# Shaping a nanobody against an Rrf2 family regulator

A valine sits among charged neighbours on one helix of the target, an Rrf2 family transcriptional regulator from the Microgenomates group. The site around it spans helices and loops, mixing nonpolar surface with acidic and basic side chains.

The target sequence is: MFRLSQKADYGLMLLSSLARSKKLIPISAIAQKNQISPKFLSQVANELKKAGILSSKEGISGGYTLARESDEIKLLDVLKVLEGDLIEGKCFEEGHECTCGAGEMWQQMKKQMEATLGKKTVADLVGAKGVDGE

The starting nanobody (VHH) is: EVQLQASGGGLVQAGGSLRLSCAASRSSSFIFGFGWYRQAPGKQRELVASINLYRDEDYPDSVKGRFAISRDNAENTVYLQMNSLKPEDTAVYYCNTRSAGKGDFWGQGTQVTVSS

A model of the two together, with the target as the first chain:
């Protein structure tokens, strides 16, 4: 499926917001600005934190920030954390003998997609806006 | 699905060491992290070590400096080296994986008993 889930879409939006600010931001502030459920956005943020993509600080002044530089966070890793493997099927499962005749084609497509996404980082989300450049 | 097998528990004298291991079976799921937890009788399960996609390690103060987590991505195996063990470390120890879209997967617990 080449369609982003709501979870992935919100994860990318969250990372873009944090990369632009470069400071600690409460989830409630980001959720309010984007009209998103704070609970759902917190779940997404927590998954990214568990993967090492985000850091958080608890308390009244708490919030989230990137755990590392935006150019060190590959978008492929973000999407895999939130979605799992981007192309799934029996031919990709370890130990499965693919009998469909198209298995090599699917493996090659997966490789090319991952190679393309593996060249992009969270920094590219900030630059993708264009007008302000940042 | 991911299946986990934990091993390495046992009885040890205070001040001693144990090394726990937990192997994840093959899976199509992307595994981005592992954790070790423990549960003593009458207490809630608590985190004692975690390691993430970038190999950052996290420990509560109660075990920091004494426990060390590591992972072998080639074998999908996570380890917990426990040194300077205290009777307070006595608990059932569990490992889990963190993978997208599947929730957390938990291994069978292994008993660690530290005698004084």
């Amino acid at each position: 499926m080449f369609r982003l889930s709501q979870k992935a879409d919100y994860g990318l939006m969250l990372l873009s917001s944090l990369a632009r600010s470069k400071k600690l931001i409460p989830i409630s502030a980001i959720a309010q600005k984007n009209q998103i459920s704070p609970k759902f956005l917190s779940q997404v943020a927590n998954e990214l934190k568990k993967a090492g993509i985000l850091s958080s600080k608890e308390g009244i002044s708490g919030g989230y920030t990137l755990a590392r530089e935006s150019d060190e966070i590959k978008l492929l890793d973000v999407l895999k954390v939130l979605e799992g493997d981007l192309i799934e099927g029996k031919c990709f499962e370890e130990g499965h003998e693919c009998t469909c005749g198209a298995g090599e084609m699917w493996q090659q497509m997966k490789k090319q997609m991952e190679a393309t996404l593996g060249k992009k980082t969270v920094a590219d989300l900030v630059g993708a806006k264009g007008v302000d450049g940042e | 699905e991911v299946q986990l097998q934990a091993s390495g528990g046992g009885l040890v004298q205070a001040g001693g060491s144990l090394r726990l291991s937990c192997a994840a079976s093959r899976s199509s799921s992307f595994i981005f992290g592992f954790g070790w937890y423990r549960q003593a009788p009458g207490k809630q399960r608590e985190l004692v070590a975690s390691i993430n996609l970038y190999r950052d390690e996290d420990y509560p103060d109660s075990v920091k400096g004494r426990f060390a987590i590591s992972r072998d991505n080639a074998e999908n195996t996570v380890y917990l080296q426990m040194n300077s063990l205290k009777p307070e470390d006595t608990a059932v120890y569990y490992c889990n994986t963190r993978s997208a879209g599947k929730g957390d997967f938990w291994g069978q617990g292994t008993q660690v008993t530290v005698s004084s």

All structures and outcomes here come from computational predictions of the complex, and none is measured. Residues are numbered sequentially along each chain, without an antibody numbering scheme. Each design makes one or two swaps in the baseline, the best design so far, and is compared with it.

## The CDR1 and CDR2 contacts around target A51

What does F32Y do in the binder's CDR1, where F32 rests against target K50, A51 and V81? The swap is predicted to be helpful, and Y32 enters the baseline. Tyrosine touches the same residues, so the contacts do not explain the gain. It may be that the ring still covers the nonpolar patch while the hydroxyl suits the polar surroundings.

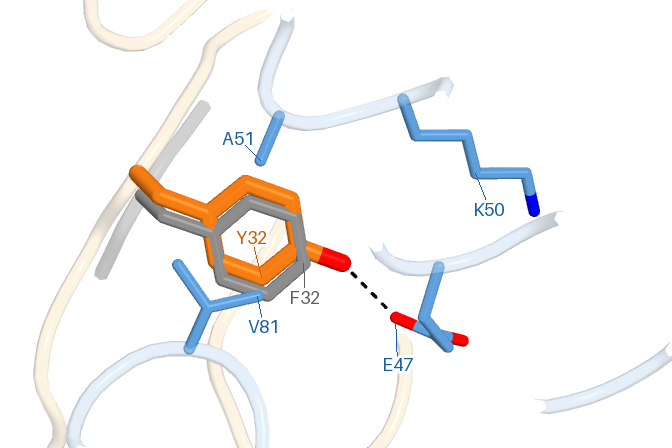
F32Y is shown with the old side chain in gray, the new one in orange, and target E47, K50, A51 and V81 in blue. Each close-up shows one of several predicted models, with close polar atoms joined by dashes; the text goes by what most predictions agree on, which may be fewer bonds.

Binder S28 grazes target D85, while N52 in CDR2 lies against target A51 and G52. How does a design with S28T and N52G fare? It is predicted to be very harmful, and the baseline stands. The nanobody has no reliable placement from which to read contacts. Glycine may remove a close fit and loosen CDR2, but the two swaps cannot be separated.

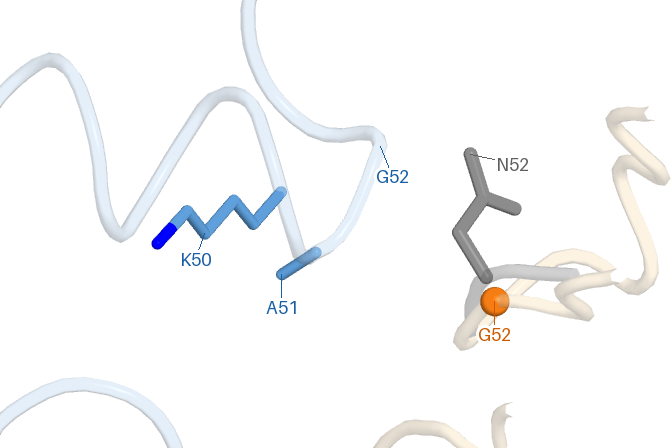
The N52G swap appears beside target K50, A51 and G52.

What if N52Y and Y54N exchange two CDR2 side chains, the asparagine beside target A51 and G52 and the tyrosine against target G52, I53 and R68? The prediction is that this is very harmful, and neither swap is kept. No convincing arrangement of the complex emerges. The loop's composition is unchanged, which suggests that it matters where the large ring and the small amide sit.

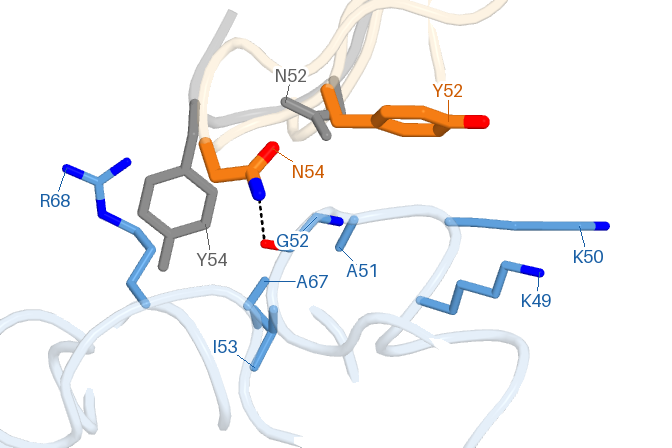
N52Y and Y54N are shown near target residues including K50, A51, G52, I53 and R68.

## Along CDR1 and across to CDR2

Binder F34 makes no lasting contact with the target, so what comes of F34R? The swap is predicted to be harmless but brings no gain, and the baseline keeps F34. Arginine also stays clear of the target, which probably explains why so large a change in chemistry matters so little.

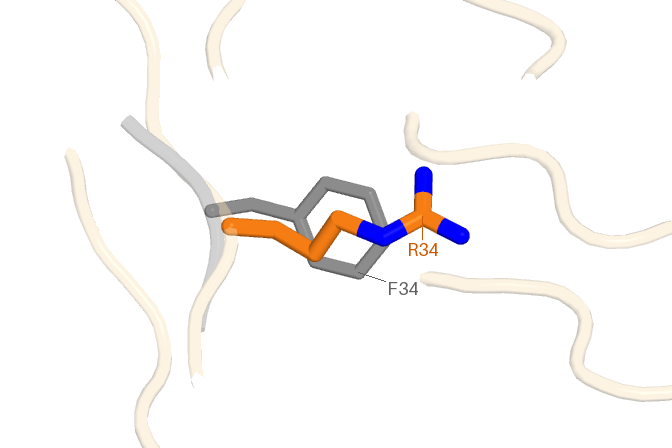
F34R is shown with no target residue near enough to draw.

What happens when S28G removes the binder side chain that brushes target D85? The predicted effect is neutral, and S28 stays. Glycine keeps the same faint contact, so the serine hydroxyl seems to contribute little.

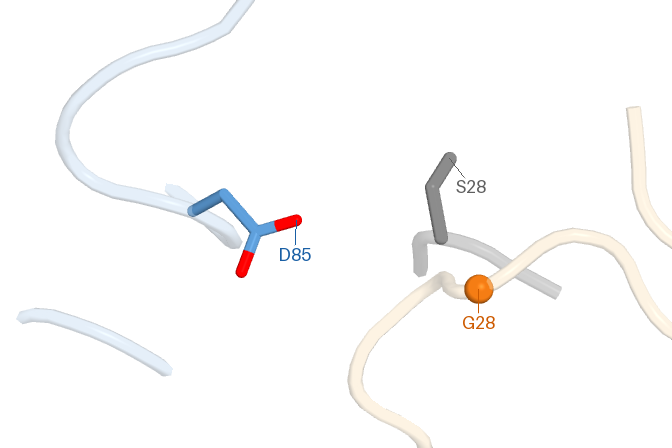
S28G is shown next to target D85.

Binder F30 leans on target K80 and V81, and binder Y54 on target G52, I53 and R68. What follows from F30S together with Y54V? This pair is predicted to be very harmful and is dropped. The binding position becomes uncertain. Both swaps replace broad rings with small side chains, plausibly stripping nonpolar contact from two parts of the site, though the share of each is unknown.

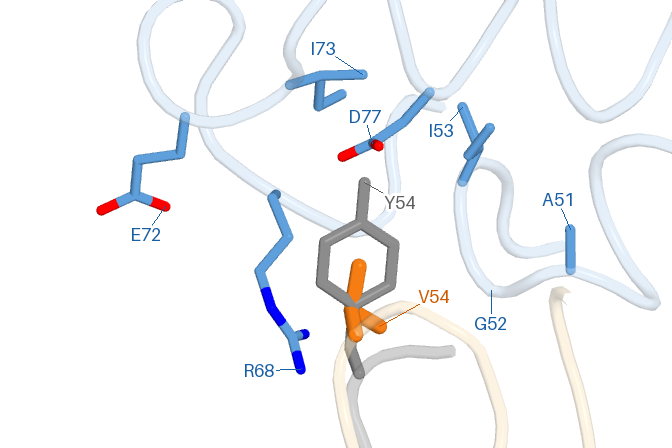
Y54V is shown among target residues including G52, I53, R68 and D77.

## CDR3 and the helix end near target V81

How does the binder respond to R55D, at a CDR2 position with no persistent target contact, combined with A100G, where the CDR3 alanine sits against target V81? Together they are predicted to be helpful, and both join the baseline. D55 remains out of contact, while G100 lightly touches target K80, V81, E83 and G84. Its neighbour G101 gains a backbone-to-backbone hydrogen bond with target V81. Glycine may let the loop settle against the helix end, although the charge reversal at position 55 could also contribute.

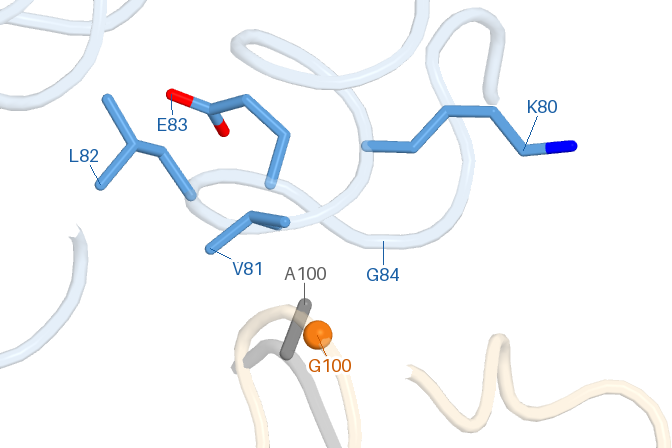
A100G is shown alongside target K80, V81, L82, E83 and G84.

Binder G100 now skims that helix end, and binder K102 has no regular partner on the target. What do G100A and K102R do together? They are predicted to be harmful, so the baseline is unchanged. A100 rests on target E83, R102 finds no partner, and the hydrogen bond from binder G101 to target V81 disappears. The restored methyl group probably shifts the loop, though this design does not isolate it.

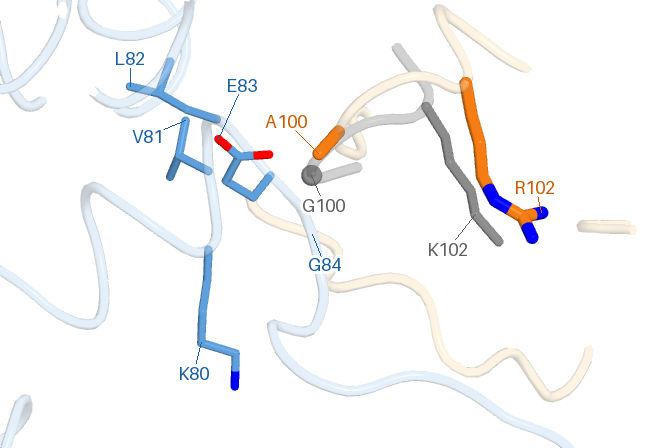
G100A and K102R are shown with the target stretch from K80 to G84.

What about G101S alone, at the binder glycine whose backbone bonds to target V81? The swap is predicted to be harmful, and G101 stays. Serine loses the hydrogen bond and only brushes target E83, G84 and E88, while binder F30 picks up contact with target G84. Glycine can adopt backbone angles that other residues find costly, and this loop may need that freedom.

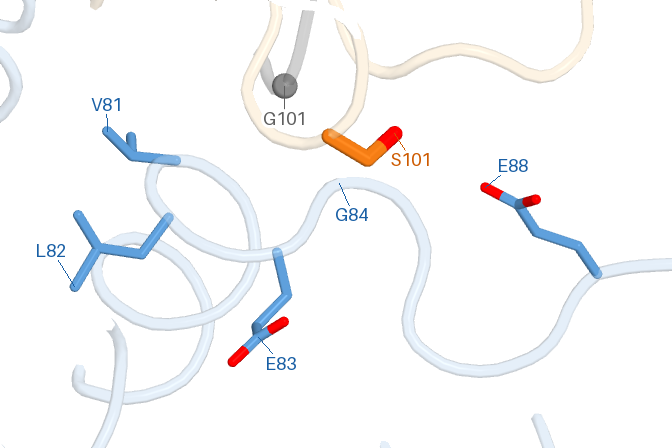
G101S is shown near target V81, L82, E83, G84 and E88.

## The end of CDR1 and the middle of CDR3

Neither G33 nor F34 of the binder touches the target consistently. Where do G33S and F34R take the design? The combination is predicted to be helpful and becomes the baseline. S33 just reaches target K50, and R34 stays out of contact. Binder R98 now lies close to the similarly charged target K50, and binder G101 loses its hydrogen bond to target V81, so the contacts hardly explain the gain. F34R alone is neutral in an earlier baseline, which points to S33 or to the two swaps acting together.

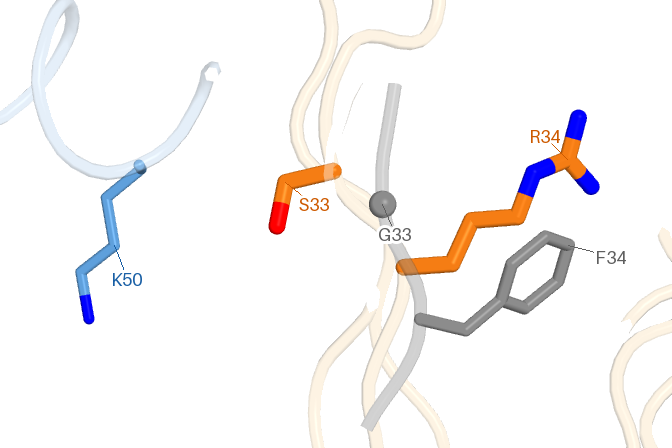
G33S and F34R are shown with target K50.

In this baseline, binder G100 grazes target K80, V81, E83 and G84, and binder G101 grazes target V81 through G84. What is the effect of G100R with G101V? It is predicted to be very harmful, and both glycines remain. The nanobody can no longer be placed with confidence. Although acidic target residues lie nearby to attract an arginine, the added bulk and stiffness probably keep the loop from fitting.

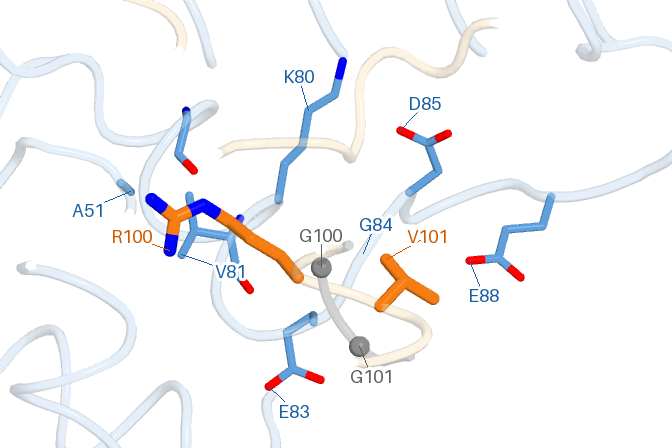
G100R and G101V are laid onto the earlier design's pose, near target residues including K80, V81, E83, G84 and D85.

How does G101H do by itself, given the glycine's light contact with target V81, L82, E83 and G84? Histidine is predicted to be harmful here and is not kept. It brushes the same residues, so no lost contact accounts for the result. Serine also does worse at this position, which suggests a need for glycine's small size or flexibility, whether or not the baseline has the hydrogen bond.

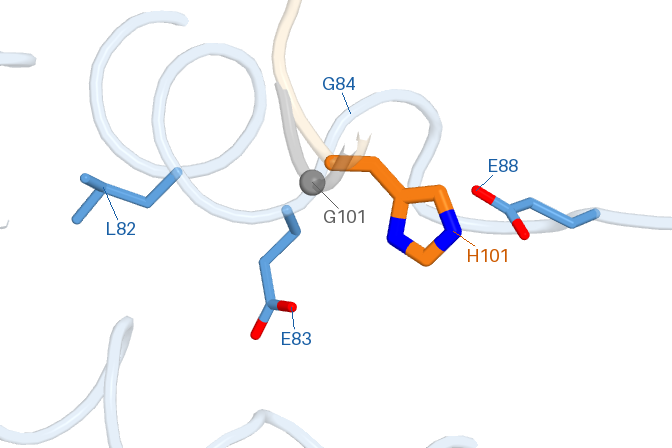
G101H is shown beside target L82, E83, G84 and E88.

## The rings facing target K50 to I53

What does the single swap Y54G do, where the binder's ring lies across target G52, I53 and R68? It is predicted to be very harmful, and the baseline keeps Y54. Glycine makes no stable contact, and neighbouring binder L53 loses its contact with target D77. The tyrosine therefore seems both to cover its own patch and to hold CDR2 in place. That fits the earlier designs carrying asparagine or valine here.

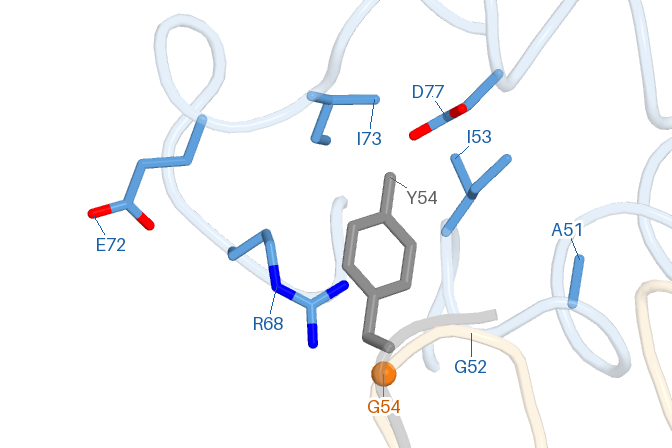
Y54G is shown with target residues including A51, G52, I53, R68 and D77.

Binder S27 only just reaches target E94, while binder Y32 presses against target K50, A51 and V81. What comes of pairing S27T with Y32I? The pair is predicted to be harmful and is set aside. T27 keeps the faint contact, and I32 still meets A51 and V81 but no longer K50. Binder N52 loses target G52, and binder L53 loses its backbone hydrogen bond to target A51, although binder F30 gains contact with target D77. A shorter, branched side chain at position 32 may reseat both loops, but S27T cannot be ruled out.

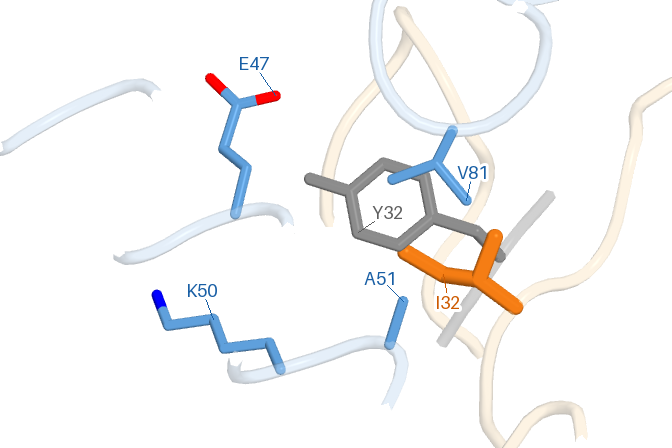
Y32I is shown near target E47, K50, A51 and V81.

## Charged side chains in the three loops

Does anything change with E57T, at a CDR2 glutamate that has no settled contact with the target? The swap is predicted to be harmless, with no advantage, so E57 stays. Threonine is equally uninvolved, and the negative charge here appears dispensable.

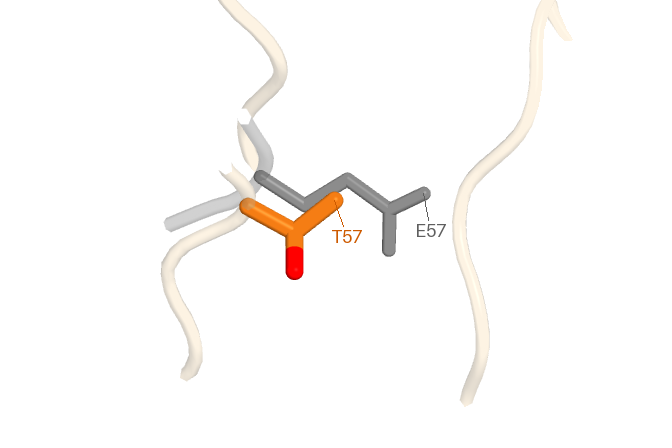
E57T is shown with no target residue close enough to include.

Binder R26 makes glancing contact with target E94, so how does R26Y turn out? The prediction is essentially unchanged, and the baseline retains R26. Tyrosine gives up that contact, which suggests that these opposite charges meet too loosely to add much.

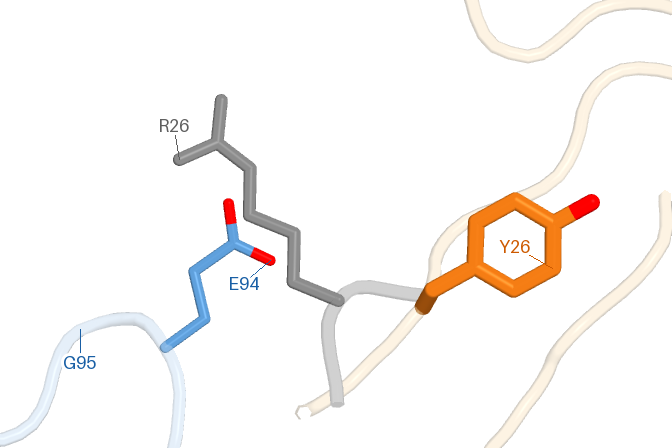
R26Y is shown with target E94 and G95.

What if E57T, away from the target, is combined with R98L, where the binder's arginine lies against target K50 with their positive charges close together? This design is predicted to be harmless but no better, and neither swap is adopted. T57 stays out of contact, while L98 still rests on K50 without the like-charge pairing. Since E57T is neutral alone, the repulsion probably costs little, or its relief is offset by something that arginine provides.

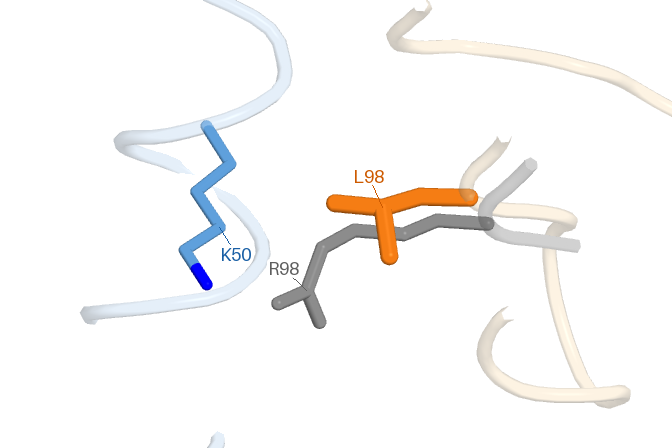
R98L is shown beside target K50.

## The interface as a whole

The best design carries F32Y, G33S, F34R, R55D and A100G. It is predicted to be far better than the starting nanobody, and its interface is modelled with confidence.

Its sequence is: EVQLQASGGGLVQAGGSLRLSCAASRSSSFIYSRGWYRQAPGKQRELVASINLYDDEDYPDSVKGRFAISRDNAENTVYLQMNSLKPEDTAVYYCNTRSGGKGDFWGQGTQVTVSS

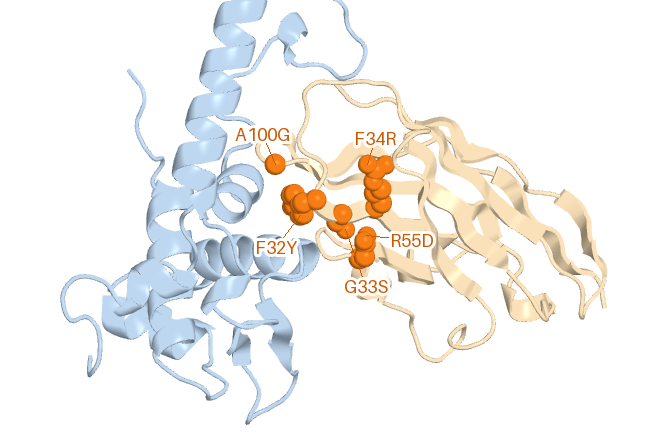
The whole final complex is shown with the target in pale blue, the binder in pale orange, and the side chains that differ from the start as orange spheres.

The predictions favor a binder that lays aromatic rings over this target's small nonpolar patches and neighbouring basic side chains. Tyrosine is preferred at position 32, against target K50, A51 and V81, and at position 54, against target G52, I53 and R68. Binder F30 on target K80 and V81, and the compact binder N52 on target A51 and G52, also look worth keeping, though that evidence comes from paired swaps. Binder L53 touches target D77 and bonds to the backbone of target A51, and binder D56 forms a salt bridge with target R68, but neither is tested by a swap.

In CDR3, the predictions favor glycine at position 101, and probably at 100, where the loop passes the helix end. Position 98 accepts arginine or leucine against target K50. Binder S33, R34 and D55 belong to favorable pairs without a clear contact explanation, while positions 26, 28 and 57 each tolerate the single swap tried. The changes to avoid are shrinking the interface rings, exchanging the side chains at 52 and 54, and adding bulk to the two CDR3 glycines.